Side-chain changes in a nanobody designed against a GIY-YIG nuclease family protein

The starting design is a 116-residue nanobody (VHH) modelled against a GIY-YIG nuclease family protein from a Candidatus Bathyarchaeota archaeon. All structures and outcomes here are computed expectations, not measurements, and real binding may differ.

Target sequence: MKKKFVYIHISSLGDDVRIVSVSSTLPNAMGKTAKFMERHELDKGYRLNAIEKWEQNSESELPEEIWEYKFTRIDKPKRWVSSKEKRQLTS

Starting design: QVQLQESGGGLVQAGGSLRLSCAASGNTFFGFYVGWYRQAPGKEREFVAGITRAIPKYADSVKGRFTISRDNAKNTVYLQMNSLKPEDTAVYYCAATNLMTLERYWGQGTQVTVSS

Computed backbone of the complex, before any changes:
């Protein structure tokens, strides 16, 4: 049986936490997230966006990988930071 | 660092309901996977329910009876337990796992006792 994955865009603004899109590839999830962020530009300072990679039909408690769209430097625009990138830097 | 405080445990008759709360201090729950685990006397700790930012997961034994939710403004995760059975009797622990680093923090536990 081949492993299948889904990429889920989750948006958070205060108590408003929702699944915005589900995609079969990371580039598609990022593209949909970019369009979502354009529609919510007025909230951009407070709205958080993440993509979670999940194996279909898995009982895993945790996603395989996560990307957060956030600042890493005050003088640079937001970018996607992956959980693998973050863990590699701290290990 | 995150400190977790569980509450809402107690004694309830079979068929009854309880709501457990897991409140965080020292850091916010956003960016954490929060899970509930339980341990009955003489048994190993087992997964009950968990939630990433928005995606819940449940053990088969509790599906349809338990509901996990989170309230980011109150920095709290809830476990609504309905249709309780004597086999649900256990100490219930919440745990928060940082989704980016996998660092995990545990609460002290709260007792749930379901009488027949």
């Amino acid at each position: 049986m081949k492993k299948k994955f889904v990429y889920i865009h989750i948006s958070s603004l205060g108590d408003d936490v929702r699944i915005v899109s589900v995609s079969s590839t990371l580039p598609n999830a990022m593209g949909k997230t970019a369009k979502f962020m354009e529609r919510h530009e007025l909230d951009k300072g407070y709205r958080l966006n993440a993509i979670e990679k999940w194996e279909q039909n898995s009982e895993s408690e945790l996603p395989e990988e996560i990307w957060e769209y956030k600042f890493t430097r005050i003088d640079k625009p937001k970018r996607w930071v992956s959980s693998k990138e973050k863990r590699q830097l701290t290990s | 660092q995150v400190q977790l405080q569980e509450s809402g445990g107690g004694l309830v008759q079979a068929g009854g309901s309880l709501r457990l709360s897991c409140a965080a201090s020292g850091n916010t729950f956003f960016g954490f996977y929060v899970g509930w685990y339980r341990q009955a006397p003489g048994k190993e700790r087992e997964f009950v329910a968990g939630i990433t930012r928005a995606i819940p997961k449940y053990a088969d034994s509790v599906k349809g009876r338990f509901t996990i939710s989170r309230d980011n403004a109150k920095n709290t995760v809830y476990l609504q337990m309905n249709s309780l059975k004597p086999e649900d009797t256990a100490v219930y622990y919440c745990a928060a796992t940082n989704l980016m680093t996998l660092e995990r923090y545990w609460g002290q536990g709260t007792q749930v006792t379901v009488s027949s």

Residues are numbered sequentially along each chain, not by an antibody scheme. The binder's CDR1 and CDR2 lie across the target's strands, with Phe30 against target Ser12 and Leu48, and Thr52, Ile55 and Lys57 around target Trp54. Binder Tyr33, Tyr37 and Phe47 gather at Glu61 in a target loop. In CDR3, Leu99 and Met100 cover target Ile66 and hydrogen-bond through the backbone to target Arg87, in a helix.

Candidate 1. K57G removes the CDR2 lysine side chain that rests against target Trp54. Predicted binding is weaker than for the starting design, which remains the current lead. The variant cannot be placed reliably on the target, so its contacts are unknown. Lost packing and a more flexible backbone are both plausible causes.

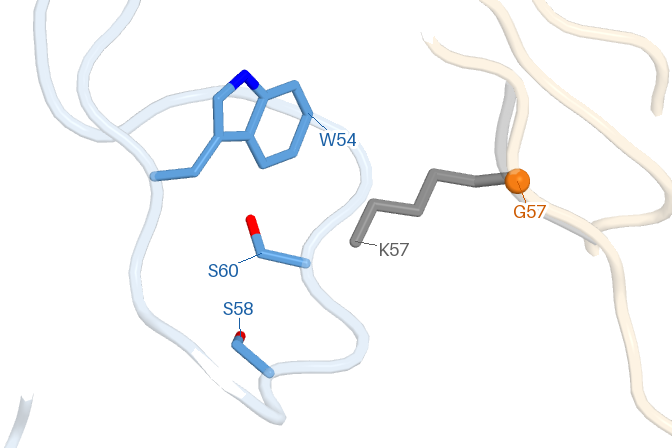
K57G laid onto the earlier design's pose near Trp54, Ser58 and Ser60, with the old side chain gray, the new one orange and target residues blue. In every panel, a dashed line is a polar contact in that particular model; some don't hold up in repeat predictions, and the text doesn't count them.

Candidate 2. Y33M replaces a CDR1 tyrosine that hydrogen-bonds to target Glu61 and touches both it and Leu62. Predicted binding is essentially unchanged, and the change is not kept. Methionine retains both packing contacts without the hydrogen bond, suggesting that this bond contributes little.

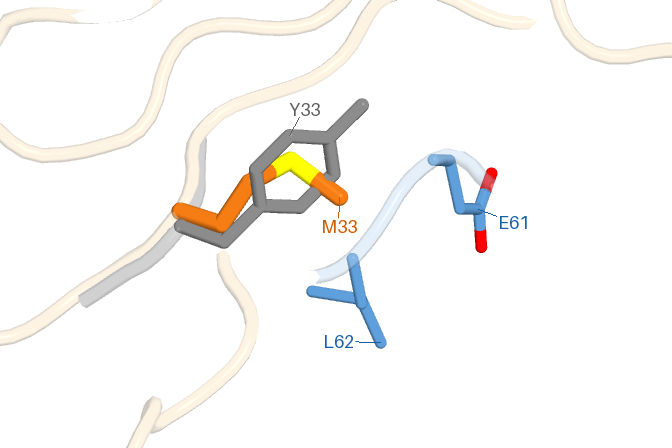
Y33M with target Glu61 and Leu62.

Candidate 3. R53A and P56T are made together in CDR2. Arg53 forms salt bridges with target Glu52 and Glu68 and lies against Ile10 and Ala50, while Pro56 has no consistent contact. The candidate is a much better predicted binder and becomes the current lead. Ala53 touches only target Ile10, and Thr56 makes no lasting contact. Binder Phe30 gains target Ala50, and binder Lys57 bonds to the backbone of target Ser60. Removing a bulky charged group may let the loops settle onto the strands, although this pair alone cannot assign the credit.

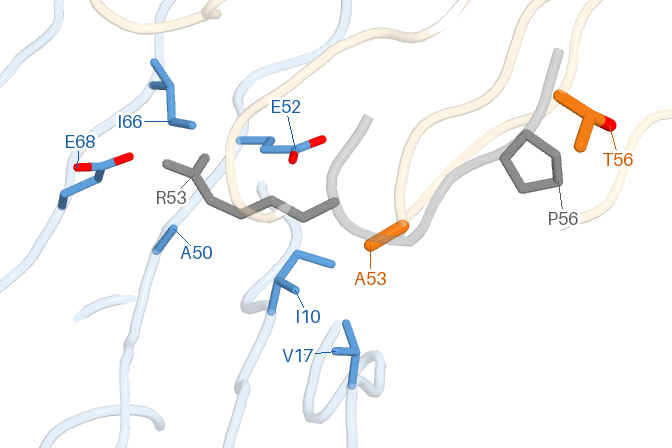
R53A and P56T with target Ile10, Ala50, Glu52 and Glu68.

Candidate 4. F30L and I55L alter two hydrophobic contacts: Phe30 spans target Ser12, Leu48, Asn49 and Ala50, and Ile55 meets target Trp54. Predicted binding is much weaker, and neither change is kept. Leu55 still meets Trp54, but Leu30 reaches only Ser12 and Leu48. The smaller footprint at position 30 is a likely cause, though an effect of Leu55 cannot be excluded.

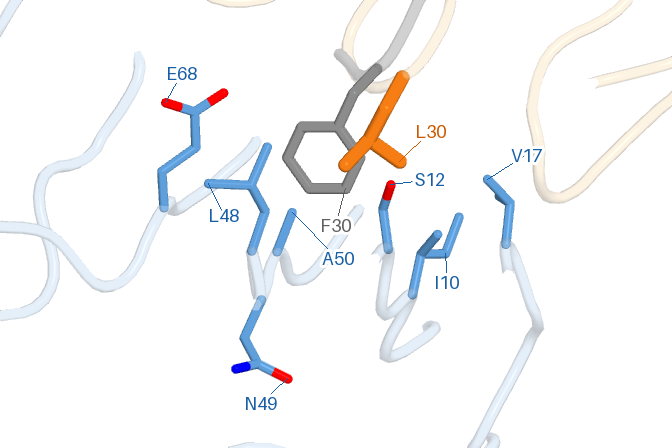
F30L with target Ser12, Leu48, Asn49 and Ala50.

Candidate 5. T28I changes a CDR1 threonine that has no persistent contact with the target. The result is a better predicted binder, which takes over as the current lead. Ile28 also stays clear of the target, but binder Phe30 now reaches target Ile10, Lys57 touches target Glu59, and framework Arg70 bonds to the backbone of target Val17. The benefit is probably indirect, perhaps through the shape of CDR1.

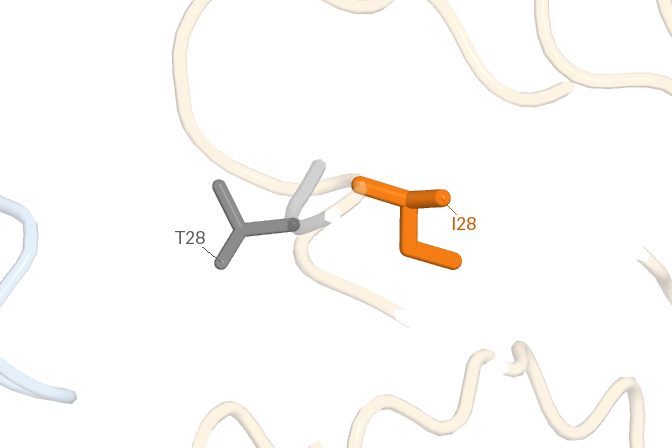
T28I, with no target residue near enough to be drawn.

Candidate 6. F30L is paired with L99S. Phe30 covers target Ile10, Ser12 and Leu48 through Ala50, while Leu99 in CDR3 lies against target Pro63 and Ile66. This is a much poorer predicted binder, and the current lead stands. Leu30 loses Asn49, and Ser99 loses Pro63 while keeping the backbone bond to target Arg87. Both changes shrink nonpolar side chains at the interface, so either or both could be responsible.

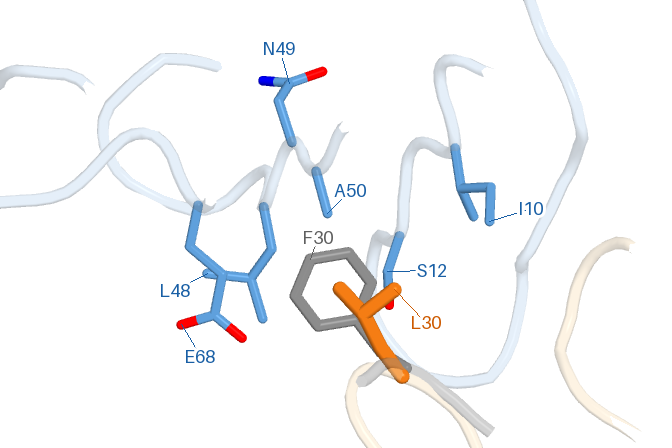
F30L with target Ile10, Ser12, Leu48, Asn49 and Ala50.

Candidate 7. M100D replaces the CDR3 methionine that contacts target Ile66, Glu68, Val81, Ser82, Ser83 and Lys86. Predicted binding becomes much weaker, and methionine stays. Asp100 forms a salt bridge with Lys86 and still touches Ile66, but it loses the other packing and the backbone bond to target Arg87. Its negative charge also sits near Glu68. A short acid apparently cannot fill this partly nonpolar site.

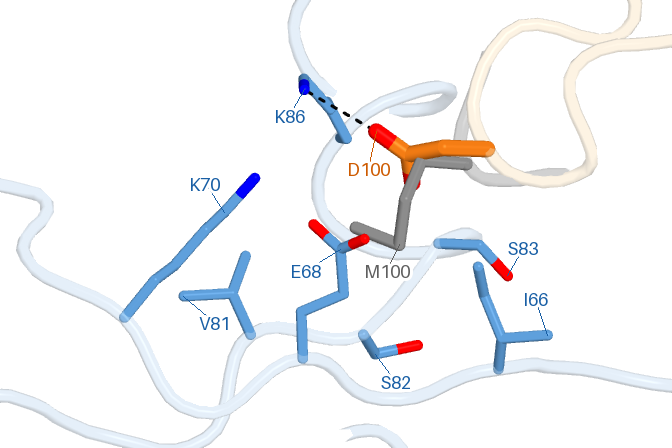
M100D with target Ile66, Glu68, Val81, Ser83 and Lys86.

Candidate 8. F30H substitutes histidine for the phenyl ring lying over target Ile10, Ser12, Leu48, Asn49 and Ala50. The candidate is a poorer predicted binder and is set aside. His30 holds only Ser12 and Leu48. This single change suggests that the patch favors a large nonpolar ring over a smaller, polar one.

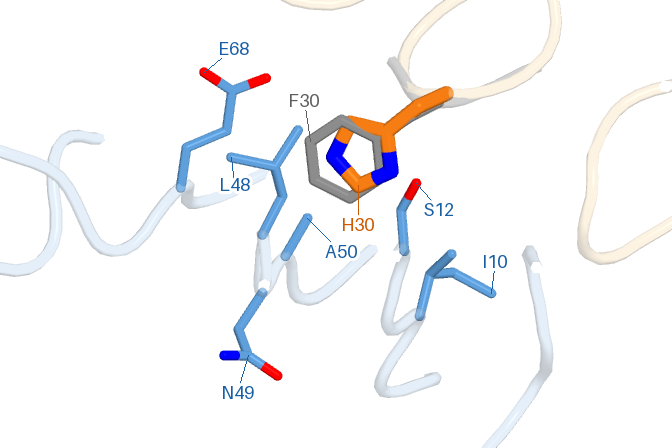
F30H with target Ile10, Ser12, Leu48 and Ala50.

Candidate 9. A53R returns arginine to the CDR2 position where alanine touches target Ile10, leaving Thr56 in place. Predicted binding is much weaker, so Ala53 is retained. Arginine regains its salt bridge to target Glu52, but binder Phe30 loses Ile10 and binder Arg70 loses its bond to target Val17. The long side chain seems to disturb the surrounding fit, which supports R53A as a major contributor in candidate 3.

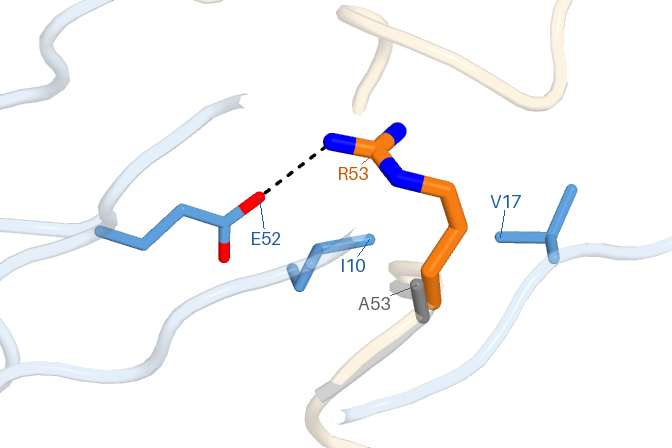
A53R with target Ile10, Val17 and Glu52.

Candidate 10. L99N puts an amide of similar size in place of the leucine against target Pro63 and Ile66. It gives a much poorer predicted binder and is dropped. Like serine, Asn99 keeps Ile66 and the backbone bond to target Arg87 but loses Pro63. A polar group is probably a poor match for these nonpolar neighbors.

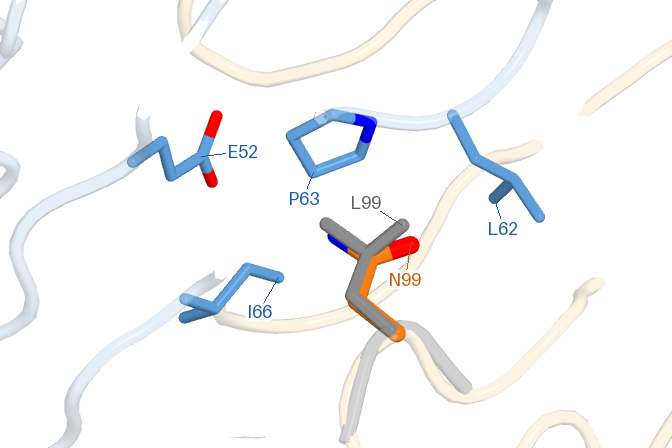
L99N with target Pro63 and Ile66.

Candidate 11. L99K brings a long, positive side chain to the leucine's site at target Pro63 and Ile66. Predicted binding is again much weaker, and leucine stays. Lys99 touches Ile66 and forms a salt bridge with target Glu52, but leaves Pro63. The new charge pair appears not to repay the lost hydrophobic fit.

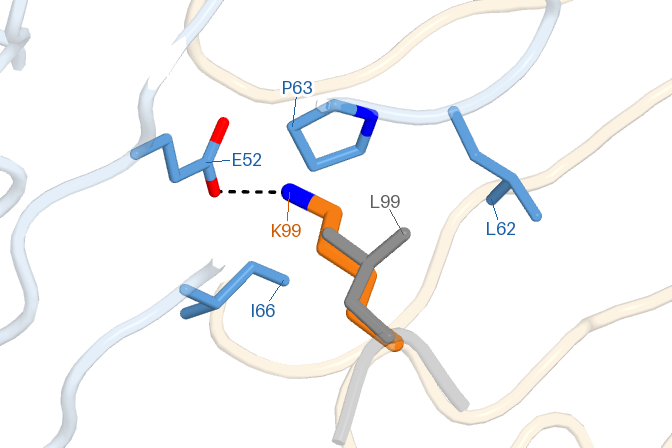
L99K with target Glu52, Pro63 and Ile66.

Candidate 12. Y33Q replaces the tyrosine that, in the current lead, touches and hydrogen-bonds to target Glu61. Predicted binding is stronger, and this candidate becomes the current lead. Gln33 contacts target Leu62 instead. In CDR2, Thr52 regains a hydrogen bond to target Glu52, Ala54 touches that same glutamate, and Lys57 returns to target Trp54. Glutamine may let CDR2 seat better, although ring removal alone is an incomplete explanation, since methionine gave no gain in the starting design.

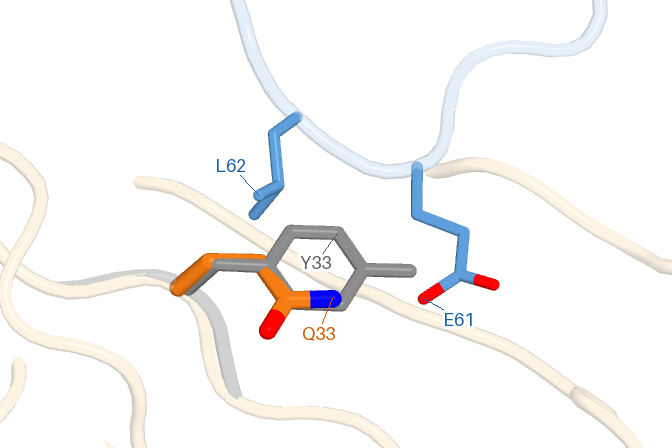
Y33Q with target Glu61 and Leu62.

Candidate 13. K57T shortens the lysine that lies along target Trp54 and hydrogen-bonds to the backbone of target Ser58 and Ser60. The variant is a much poorer predicted binder and is not kept. Thr57 loses all of these contacts and touches only target Glu59. Together with the glycine result, this suggests that the site needs lysine's reach and terminal amine.

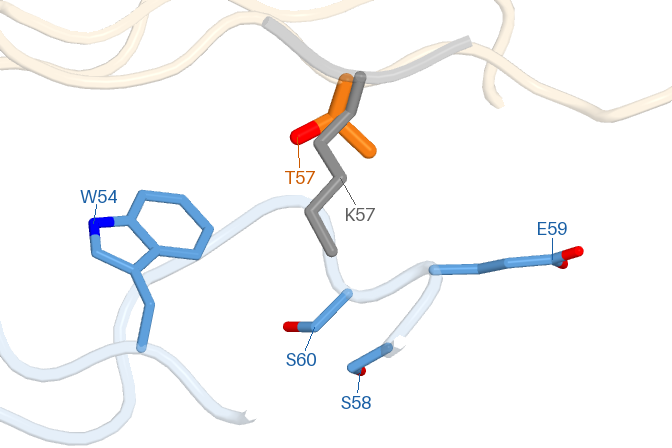
K57T with target Trp54, Ser58, Glu59 and Ser60.

Candidate 14. L102H changes a CDR3 leucine resting on target Arg87. Predicted binding is about the same, leaving the current lead in place. His102 only grazes target Ser83, and binder Leu99 and Met100 lose their backbone bonds to Arg87. These contacts with the helix may therefore matter little.

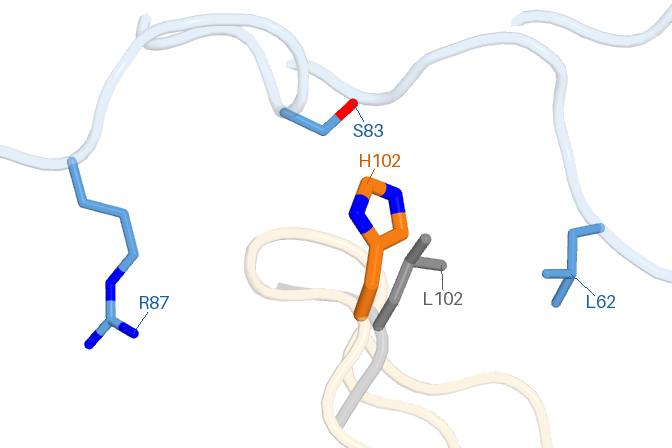
L102H with target Ser83 and Arg87.

Candidate 15. L99I and L102F alter two CDR3 leucines, the first against target Pro63 and Ile66 and the second against target Arg87. Predicted binding is much weaker, and both leucines stay. Ile99 keeps the same partners, and Phe102 adds target Leu62, so the contacts do not explain the loss. Altered branching at position 99 or added bulk at 102 could be responsible.

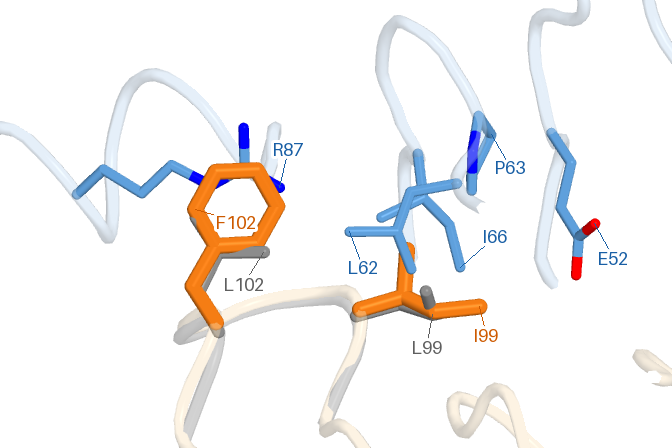
L99I and L102F with target Leu62, Pro63, Ile66 and Arg87.

Candidate 16. L102G removes the side chain lying against target Arg87. This is a comparable predicted binder, and the current lead is retained. Gly102 merely brushes Arg87, and binder Met100 loses target Lys86. As with histidine, the result suggests that leucine's packing here is dispensable.

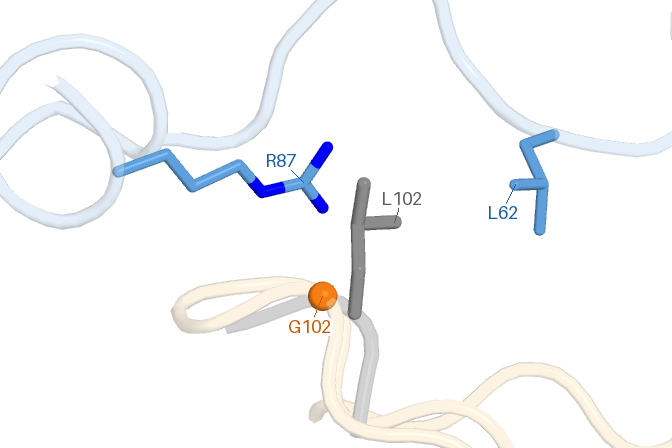
L102G with target Leu62 and Arg87.

Candidate 17. T52V swaps a hydroxyl for a methyl group on the CDR2 threonine that hydrogen-bonds to target Glu52 and touches target Trp54. Predicted binding is weaker, so threonine stays. Val52 keeps Trp54 but cannot make the hydrogen bond, and binder Ala54 loses target Ile8 and Glu52. Because the two side chains are similar in shape, the missing hydroxyl is the likely cause.

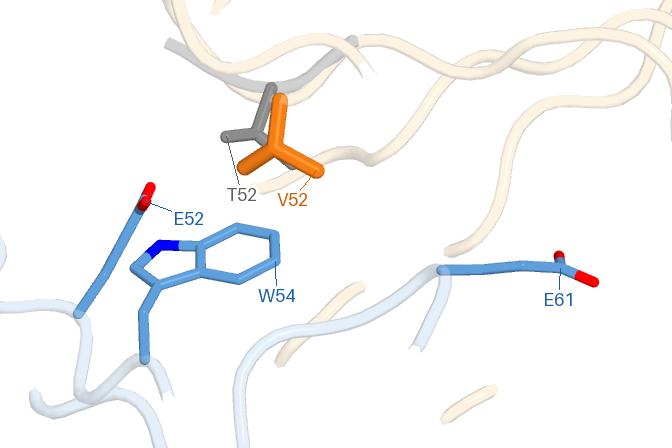
T52V with target Glu52 and Trp54.

Candidate 18. G31Y and T52S are combined. Gly31 in CDR1 makes only marginal contact with target Ile66 and Glu68, while binder Thr52 engages target Glu52 and Trp54. The candidate is a poorer predicted binder, and neither change is kept. Tyr31 touches target Leu48 and hydrogen-bonds to Glu68, while binder Ser52 keeps the bond to Glu52 but loses Trp54. That lost packing or strain from replacing glycine may outweigh the new contacts, but the two changes cannot be separated.

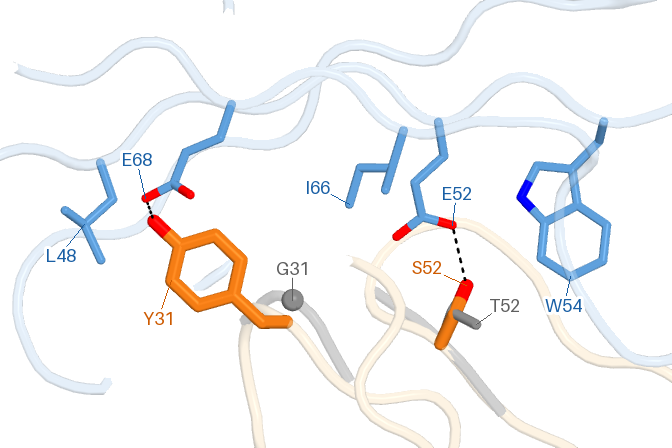
G31Y and T52S with target Leu48, Glu52, Trp54 and Glu68.

Candidate 12 is the best design overall. It carries T28I, Y33Q, R53A and P56T, and is a much better predicted binder than the starting design, with a confidently modelled interface.

Final design: QVQLQESGGGLVQAGGSLRLSCAASGNIFFGFQVGWYRQAPGKEREFVAGITAAITKYADSVKGRFTISRDNAKNTVYLQMNSLKPEDTAVYYCAATNLMTLERYWGQGTQVTVSS

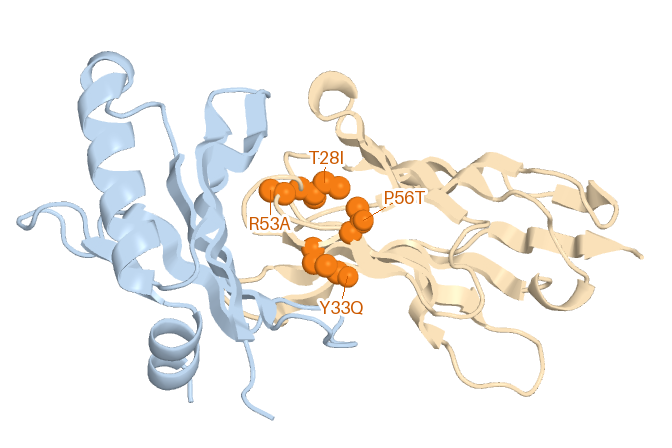
The final complex, with the target pale blue, the binder pale orange and the side chains that differ from the start as orange spheres.

Against this target, the predictions favor a binder with well-fitted nonpolar side chains at three positions. These are Phe30 over target Ile10, Ser12 and Leu48 through Ala50, Leu99 against target Pro63 and Ile66, and Met100 between the target's strands and helix. In CDR2, they favor a small Ala53, a threonine at 52 that both bonds to target Glu52 and touches Trp54, and a long Lys57 reaching the backbone of the target loop. Gln33 and Ile28 also help, probably by adjusting neighboring contacts, while position 102 tolerates histidine or glycine.

The predictions argue against shortening Lys57, placing polar groups at positions 30, 99 or 100, and trading close packing for charge pairs. Arg53, Lys99 and Asp100 each form a salt bridge, yet each gives a much poorer predicted binder.